# Reading a nanobody interface, one mutant at a time

We began with a nanobody that sat against Protein LURP-one-related 7 from Arabidopsis thaliana using all three CDR loops and a little of its framework.

Target sequence: MADSETPYHPDPEDLRRIPVDLFASKKLPGLSSGDLGFADSSEHLVFILRKSSSSLKSLLDSSGVPLFSISRLHNGVWELHKGDVEKRKDLVLTVKRTSKRFSKTESEVSFAGESSENLVIKGVPFQKSCTIYSQDSIVAQTSLMYKLRQIYVGRSKFRLTIFPGSIDHSLVVAMVAIFLQG

Starting nanobody: ELQLVESGGGLVQAGGSLTVSCAASGRTFDYYAMAWSRQAPGKERELVASITEWGSTYYADTVKGRFTISRDNAKNTLYLQMNSLKPEDTAMYYCAADKWMGQWSGDFDYWGQGTQVTVSG

Backbone model:
Amino acid sequence: MADSETPYHPDPEDLRRIPVDLFASKKLPGLSSGDLGFADSSEHLVFILRKSSSSLKSLLDSSGVPLFSISRLHNGVWELHKGDVEKRKDLVLTVKRTSKRFSKTESEVSFAGESSENLVIKGVPFQKSCTIYSQDSIVAQTSLMYKLRQIYVGRSKFRLTIFPGSIDHSLVVAMVAIFLQG
Amino acid sequence: ELQLVESGGGLVQAGGSLTVSCAASGRTFDYYAMAWSRQAPGKERELVASITEWGSTYYADTVKGRFTISRDNAKNTLYLQMNSLKPEDTAMYYCAADKWMGQWSGDFDYWGQGTQVTVSG
């Protein structure tokens, strides 16, 4: 295949260098009852969050293939593992709440292995407010939908904006899911 | 599925206190995050307080310091203790439940019929 000589069109990597919006919704085409879906701006399902118990969830791709399992320990620390809830693989990260003043919450994300940097999540889960920081840079941020209701006809309840960077979008979605579940 | 029934509403003077309760029927009560919403006539529904399956609590700015949400998973009951009540707290109070805490107040899967709280004075 000699696609390197074809007329110009954007490289997929260039498209990843602009912010990506995902919209959380419980009602989307292809989404099973009881799941929470994250869809793109065209309403195509990108990720599925499935709850197995109060302390155990799965993050799936759009085809329903397990990407990560999310579990809460009795000490309140959350763990993210690769793979399905039944066949967990390597620990990827932990999330621990470090501060709560009324509804304002802060959490720290620690990556497994010799990570050079932890992430900080700050927000108000009650209001679906969540911002993920890497040092002073914003990795991702939820936002309230504006009063222009036509933008929300896809039945999304909040928007997650993921800024260009090195952190995989599925990890960002998992971190947001953990933080907002509180 | 999960059915929710509120009780304990009534008439109370400003500055007073009142506790409303929500009885849940269903074996999976502790599977759900729970919340209280309120709606005054002609106004939008307002999420007042929420509590996770494991007891973390959150409050709207309009009620923090005055209201306390709690749950008793053994009795399948959700509570809202309301202190220092103001006429502005007058509303129909609804119990709500959802698997996915953090959903905005209009998107909970289960709702009760509501209990009226009226604050005079």

Numbering runs sequentially along each chain, without an antibody scheme. Every structure and binding outcome here was predicted by computer, and none was measured.

In CDR3, W100 lay among the target's L36, L49 and several basic side chains, while D98 and D109 formed salt bridges with target K26. In CDR2, W54 leaned on target R72 and W78, and Y58 on target P125 and F126. CDR1 reached target K51 through Y31. This was our first template, meaning the best design so far, from which the next mutant was made.

## Mutant 1: position 56

Changing S to K at position 56, in CDR2, was predicted to be severely deleterious. The serine had hydrogen-bonded to target R97; with lysine, the nanobody could not be placed reliably. A long, positive side chain plausibly sat badly beside that arginine. We kept the template.

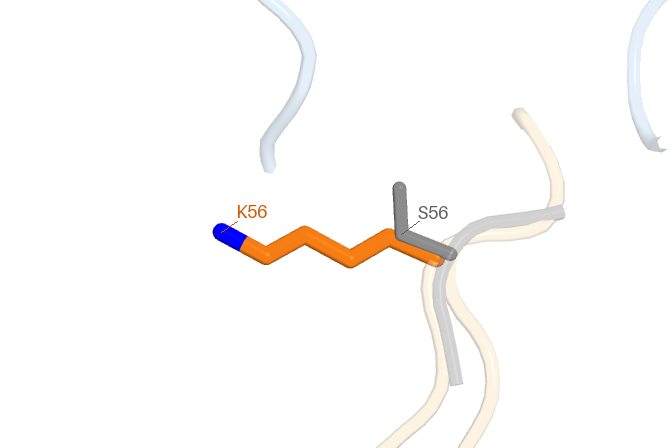
S to K at position 56, with the old binder overlaid on the new pose, the old side chain gray and the new orange; target residues, otherwise blue, are too distant to appear. In every panel, a dashed line is a polar contact in that particular model; the description keeps to bonds found in a majority of the models.

## Mutant 2: position 100

With W to Q at position 100, in CDR3, computed binding went down sharply. The tryptophan had rested against target K26, L36, L49, R50, K51, K57 and Q181, and the mutant had no trustworthy binding arrangement. Glutamine presumably could not replace a broad ring lying across leucines and the hydrocarbon stems of basic residues. W100 stayed.

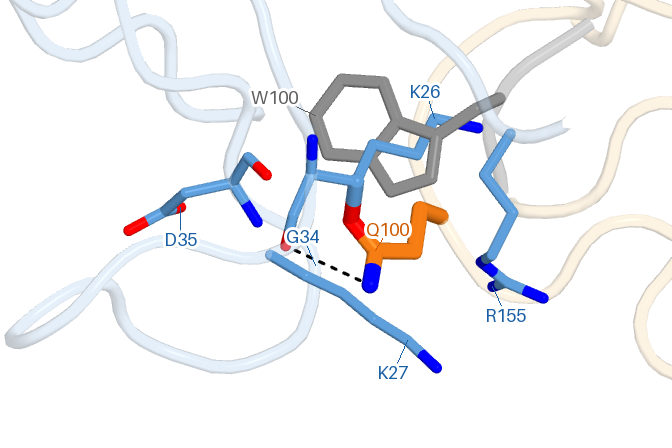
W to Q at position 100, with the old binder overlaid on the new pose, near target K26, G34, D35 and R155.

## Mutant 3: position 31

In CDR1, Y to D at position 31 was expected to enhance affinity. Aspartate gave up the tyrosine's packing against target K51, but kept its own backbone hydrogen bond to that residue and added a bond to the backbone of target S54. A small acid may have suited this polar, basic edge better than a ring. This mutant became the template.

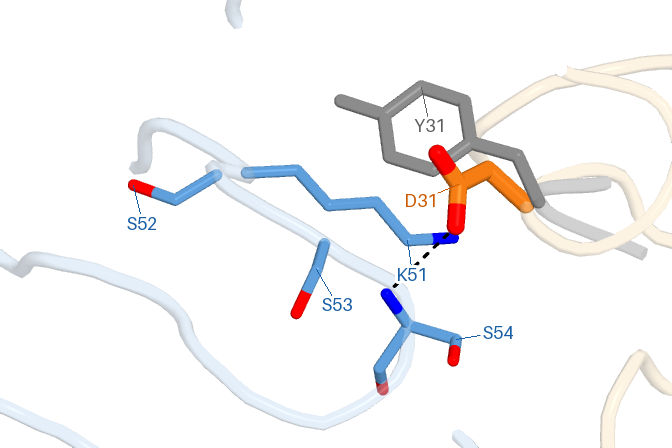
Y to D at position 31, beside target K51, S52, S53 and S54.

## Mutant 4: position 50

The mutation S to V at position 50, in CDR2, was predicted to diminish binding. Both residues only grazed target F126, yet the nanobody shifted, bringing its M101 against target K26 and S156. Perhaps the branched valine crowded its neighbours in the binder. We set it aside.

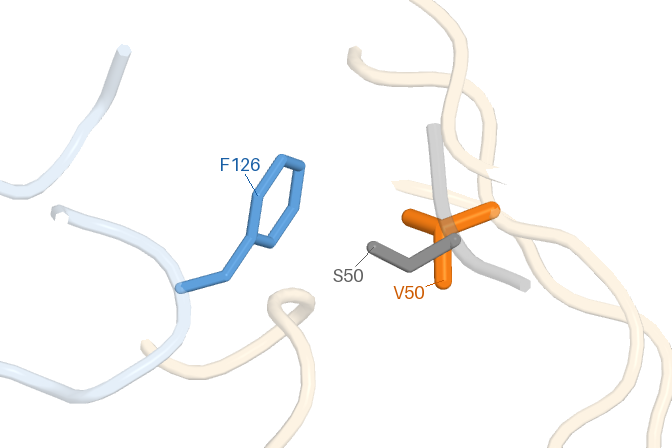
S to V at position 50, with target F126.

## Mutant 5: position 50

Computed binding went up with S to G at position 50. Direct contact with target F126 remained marginal, but the binder's T52 now lay against that ring and hydrogen-bonded to the backbone of target Q181. Glycine thus ranked above serine, and serine above valine, suggesting that less bulk here let CDR2 settle. G50 joined the template.

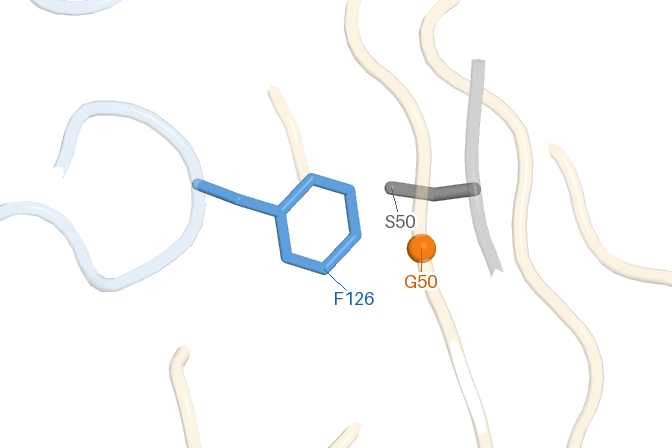
S to G at position 50, with target F126.

## Mutant 6: position 101

Back in CDR3, M to H at position 101 was predicted to be neutral. Methionine had leaned on target K128 and L180; histidine instead touched target F126 and hydrogen-bonded to the backbones of F126 and L180. Meanwhile, binder T52 lost its bond to target Q181, so gains and losses may have cancelled. The template stood.

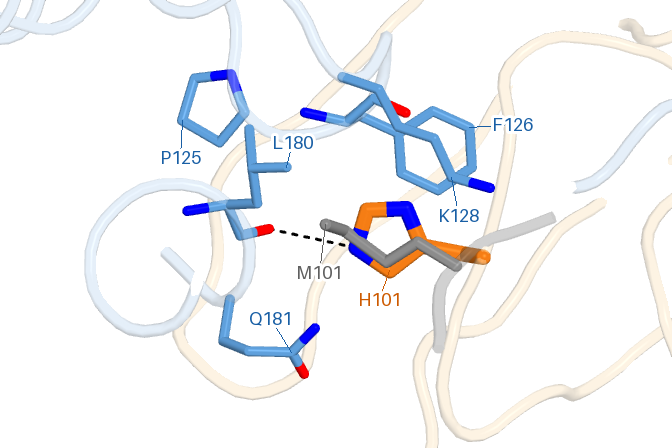
M to H at position 101, among target F126, K128 and L180.

## Mutant 7: position 108

Changing F to L at position 108, also in CDR3, left computed binding about level. Phenylalanine had touched target F126, whereas leucine found no lasting partner. The binder's framework residue L47 took up contact with F126, possibly compensating. We retained F108.

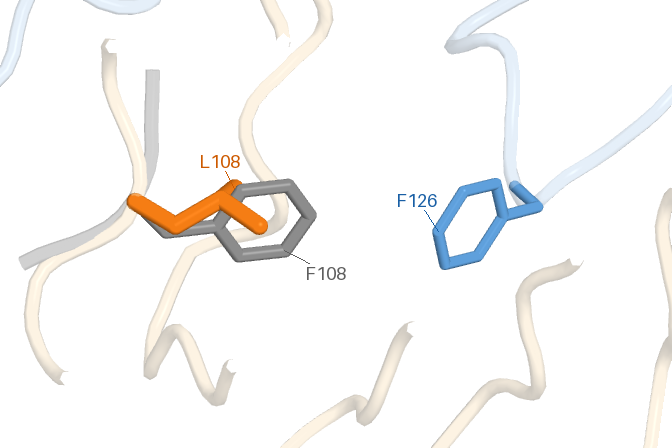
F to L at position 108, with target F126.

## Mutant 8: position 101

Next, M to L at position 101 was expected to leave affinity much the same. Leucine preserved the packing against target K128 and L180 and added P125 and F126, but lost the backbone hydrogen bond to K128. Binder W100 also let go of target R50 and K57. It looked like an even trade, and the template was unchanged.

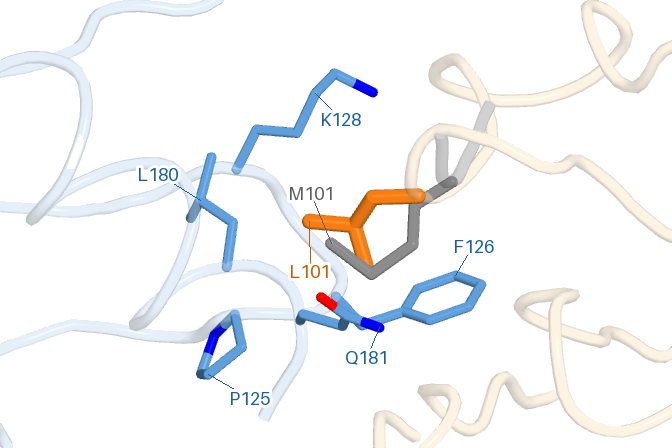
M to L at position 101, among target P125, F126, K128 and L180.

## Mutant 9: position 101

The mutation M to F at position 101 was predicted to boost binding. Beyond target K128 and L180, the ring reached L36 and F158 on the strands and A177 and Q181 on the helix. A large, nonpolar ring apparently filled this mostly hydrophobic pocket as methionine, leucine and histidine had not. We carried F101 forward.

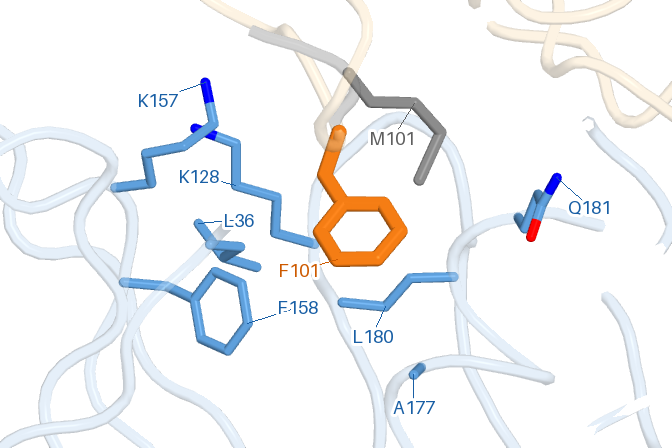
M to F at position 101, among target L36, F158, A177 and L180.

## Mutant 10: positions 52 and 54

Together, T to V at position 52 and W to Y at position 54 were predicted to be neutral. Valine kept the threonine's packing but, lacking a hydroxyl, lost its hydrogen bond to target Q181. Tyrosine stayed against target R72, as tryptophan had, and gained backbone bonds to target R97 and Q181. The two CDR2 mutations may have offset each other, and neither was kept.

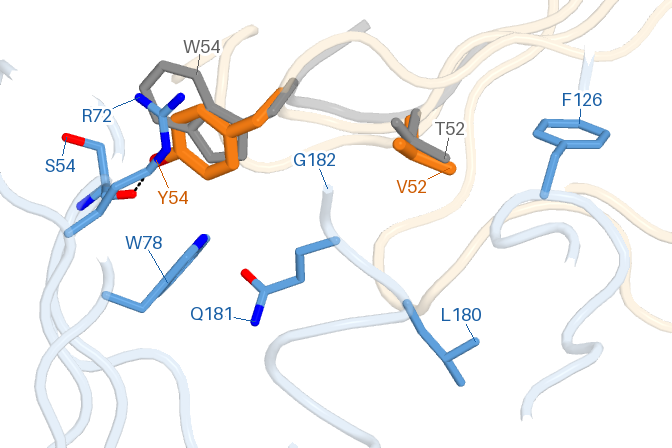
T to V at position 52 and W to Y at position 54, near target R72, W78, F126 and Q181.

## Mutant 11: position 52

With T to R at position 52, computed binding fell steeply. Threonine had nestled against target P125, F126 and Q181; arginine merely brushed Q181, and the nanobody moved, separating its L47 from target F126. The site probably could not accommodate so long a charged side chain. The template kept T52.

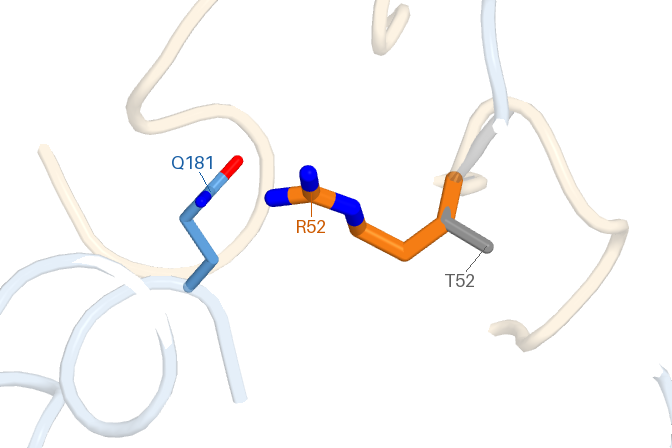
T to R at position 52, with the old binder overlaid on the new pose, near target Q181.

## Mutant 12: positions 52 and 104

Pairing T to Q at position 52 with W to V at position 104 made little difference to expected affinity. Glutamine hydrogen-bonded to the target backbone at L180 instead of Q181. In CDR3, valine touched target F126 and Q127, where tryptophan had touched Y146. Both positions found alternative partners, though their effects could not be separated. The template stayed as it was.

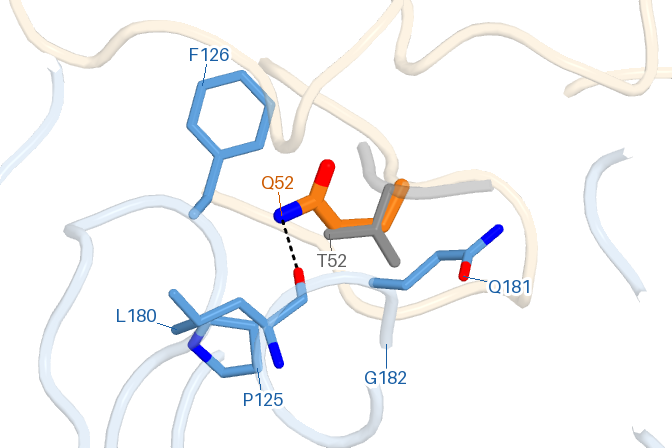
T to Q at position 52, near target F126, L180, Q181 and G182.

## Mutant 13: positions 54 and 99

Computed binding held steady with W to S at position 54 and K to Q at position 99. Serine traded the ring's packing, including that against target R72, for hydrogen bonds to the backbone of target Q181, while binder E53 gained a salt bridge to target K57. In CDR3, glutamine kept the backbone bond to target K51 but lost the lysine's bond to target G34. New polar contacts seemingly balanced the losses, and we adopted neither mutation.

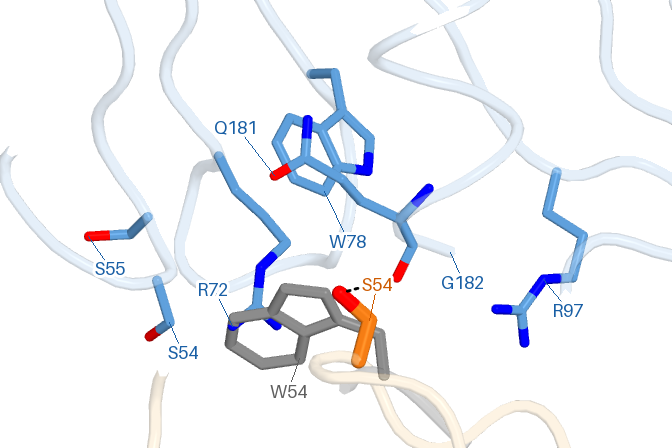
W to S at binder position 54, near target R72, W78, R97 and Q181.

## Mutant 14: positions 54 and 99

Combining W to G at position 54 with K to Q at position 99 was predicted to be beneficial. The tryptophan's packing gave way to hydrogen bonds from the glycine backbone to target R97 and Q181, and Q99 still held target K51 through its backbone. Binder D31 and E53 gained salt bridges to target K51 and K57, respectively.

Notice that only glycine in place of serine distinguished this mutant from the previous one. Its flexibility may have let the loop fit more closely, while the effect of Q99 alone remained unknown. Both mutations entered the template.

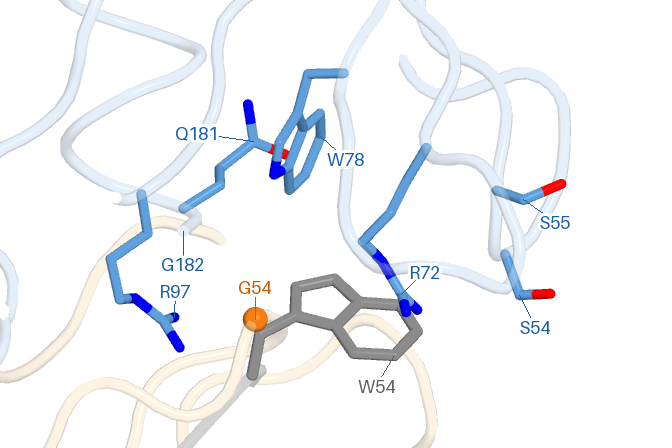
W to G at binder position 54, near target R72, W78, R97 and Q181.

## Mutant 15: position 54

On its own, G to Y at position 54 was expected to reduce affinity. Tyrosine added packing against target R72, W78 and Q181, but binder positions 54 and 56 both lost hydrogen bonds to target R97, and binder D31 lost its salt bridge to target K51. The ring evidently did not repay what it disturbed, so G54 remained.

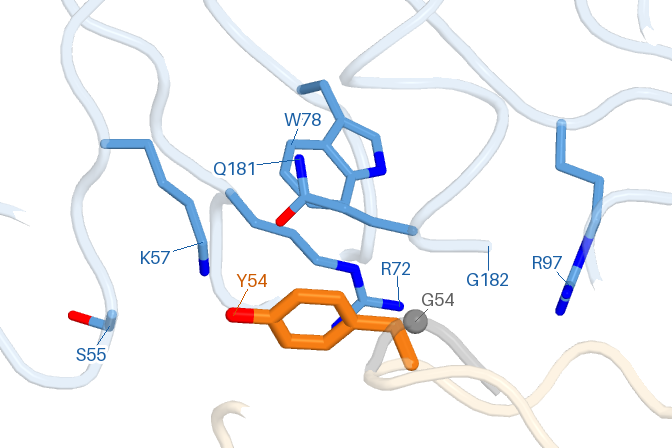
G to Y at binder position 54, near target R72, W78, R97 and Q181.

## What the predictions favored

Mutant 14 ranked best overall, with computed binding far above that of the start. It carried D31, G50, G54, Q99 and F101.

Final nanobody: ELQLVESGGGLVQAGGSLTVSCAASGRTFDDYAMAWSRQAPGKERELVAGITEGGSTYYADTVKGRFTISRDNAKNTLYLQMNSLKPEDTAMYYCAADQWFGQWSGDFDYWGQGTQVTVSG

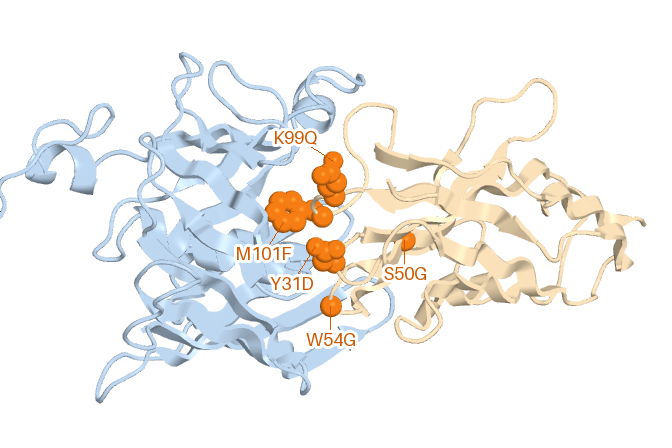
The final complex, with the target pale blue, the binder pale orange and the side chains that differ from the start as orange spheres.

So what did this target want? The predictions favored large aromatics in CDR3, with W100 across the target's L36 and L49 and F101 in the pocket by target F158 and L180. Around them, the best design set acids at 31, 53, 98 and 109 against target K51, K57, R72 and K26, although only position 31 was varied.

In CDR2, the predictions favored compact residues: glycine at 50 and 54, serine at 56 facing target R97, and an uncharged residue such as threonine at 52. They argued against replacing W100 with glutamine, adding bulk at 50 or 54, and placing a long, positive side chain at 52 or 56.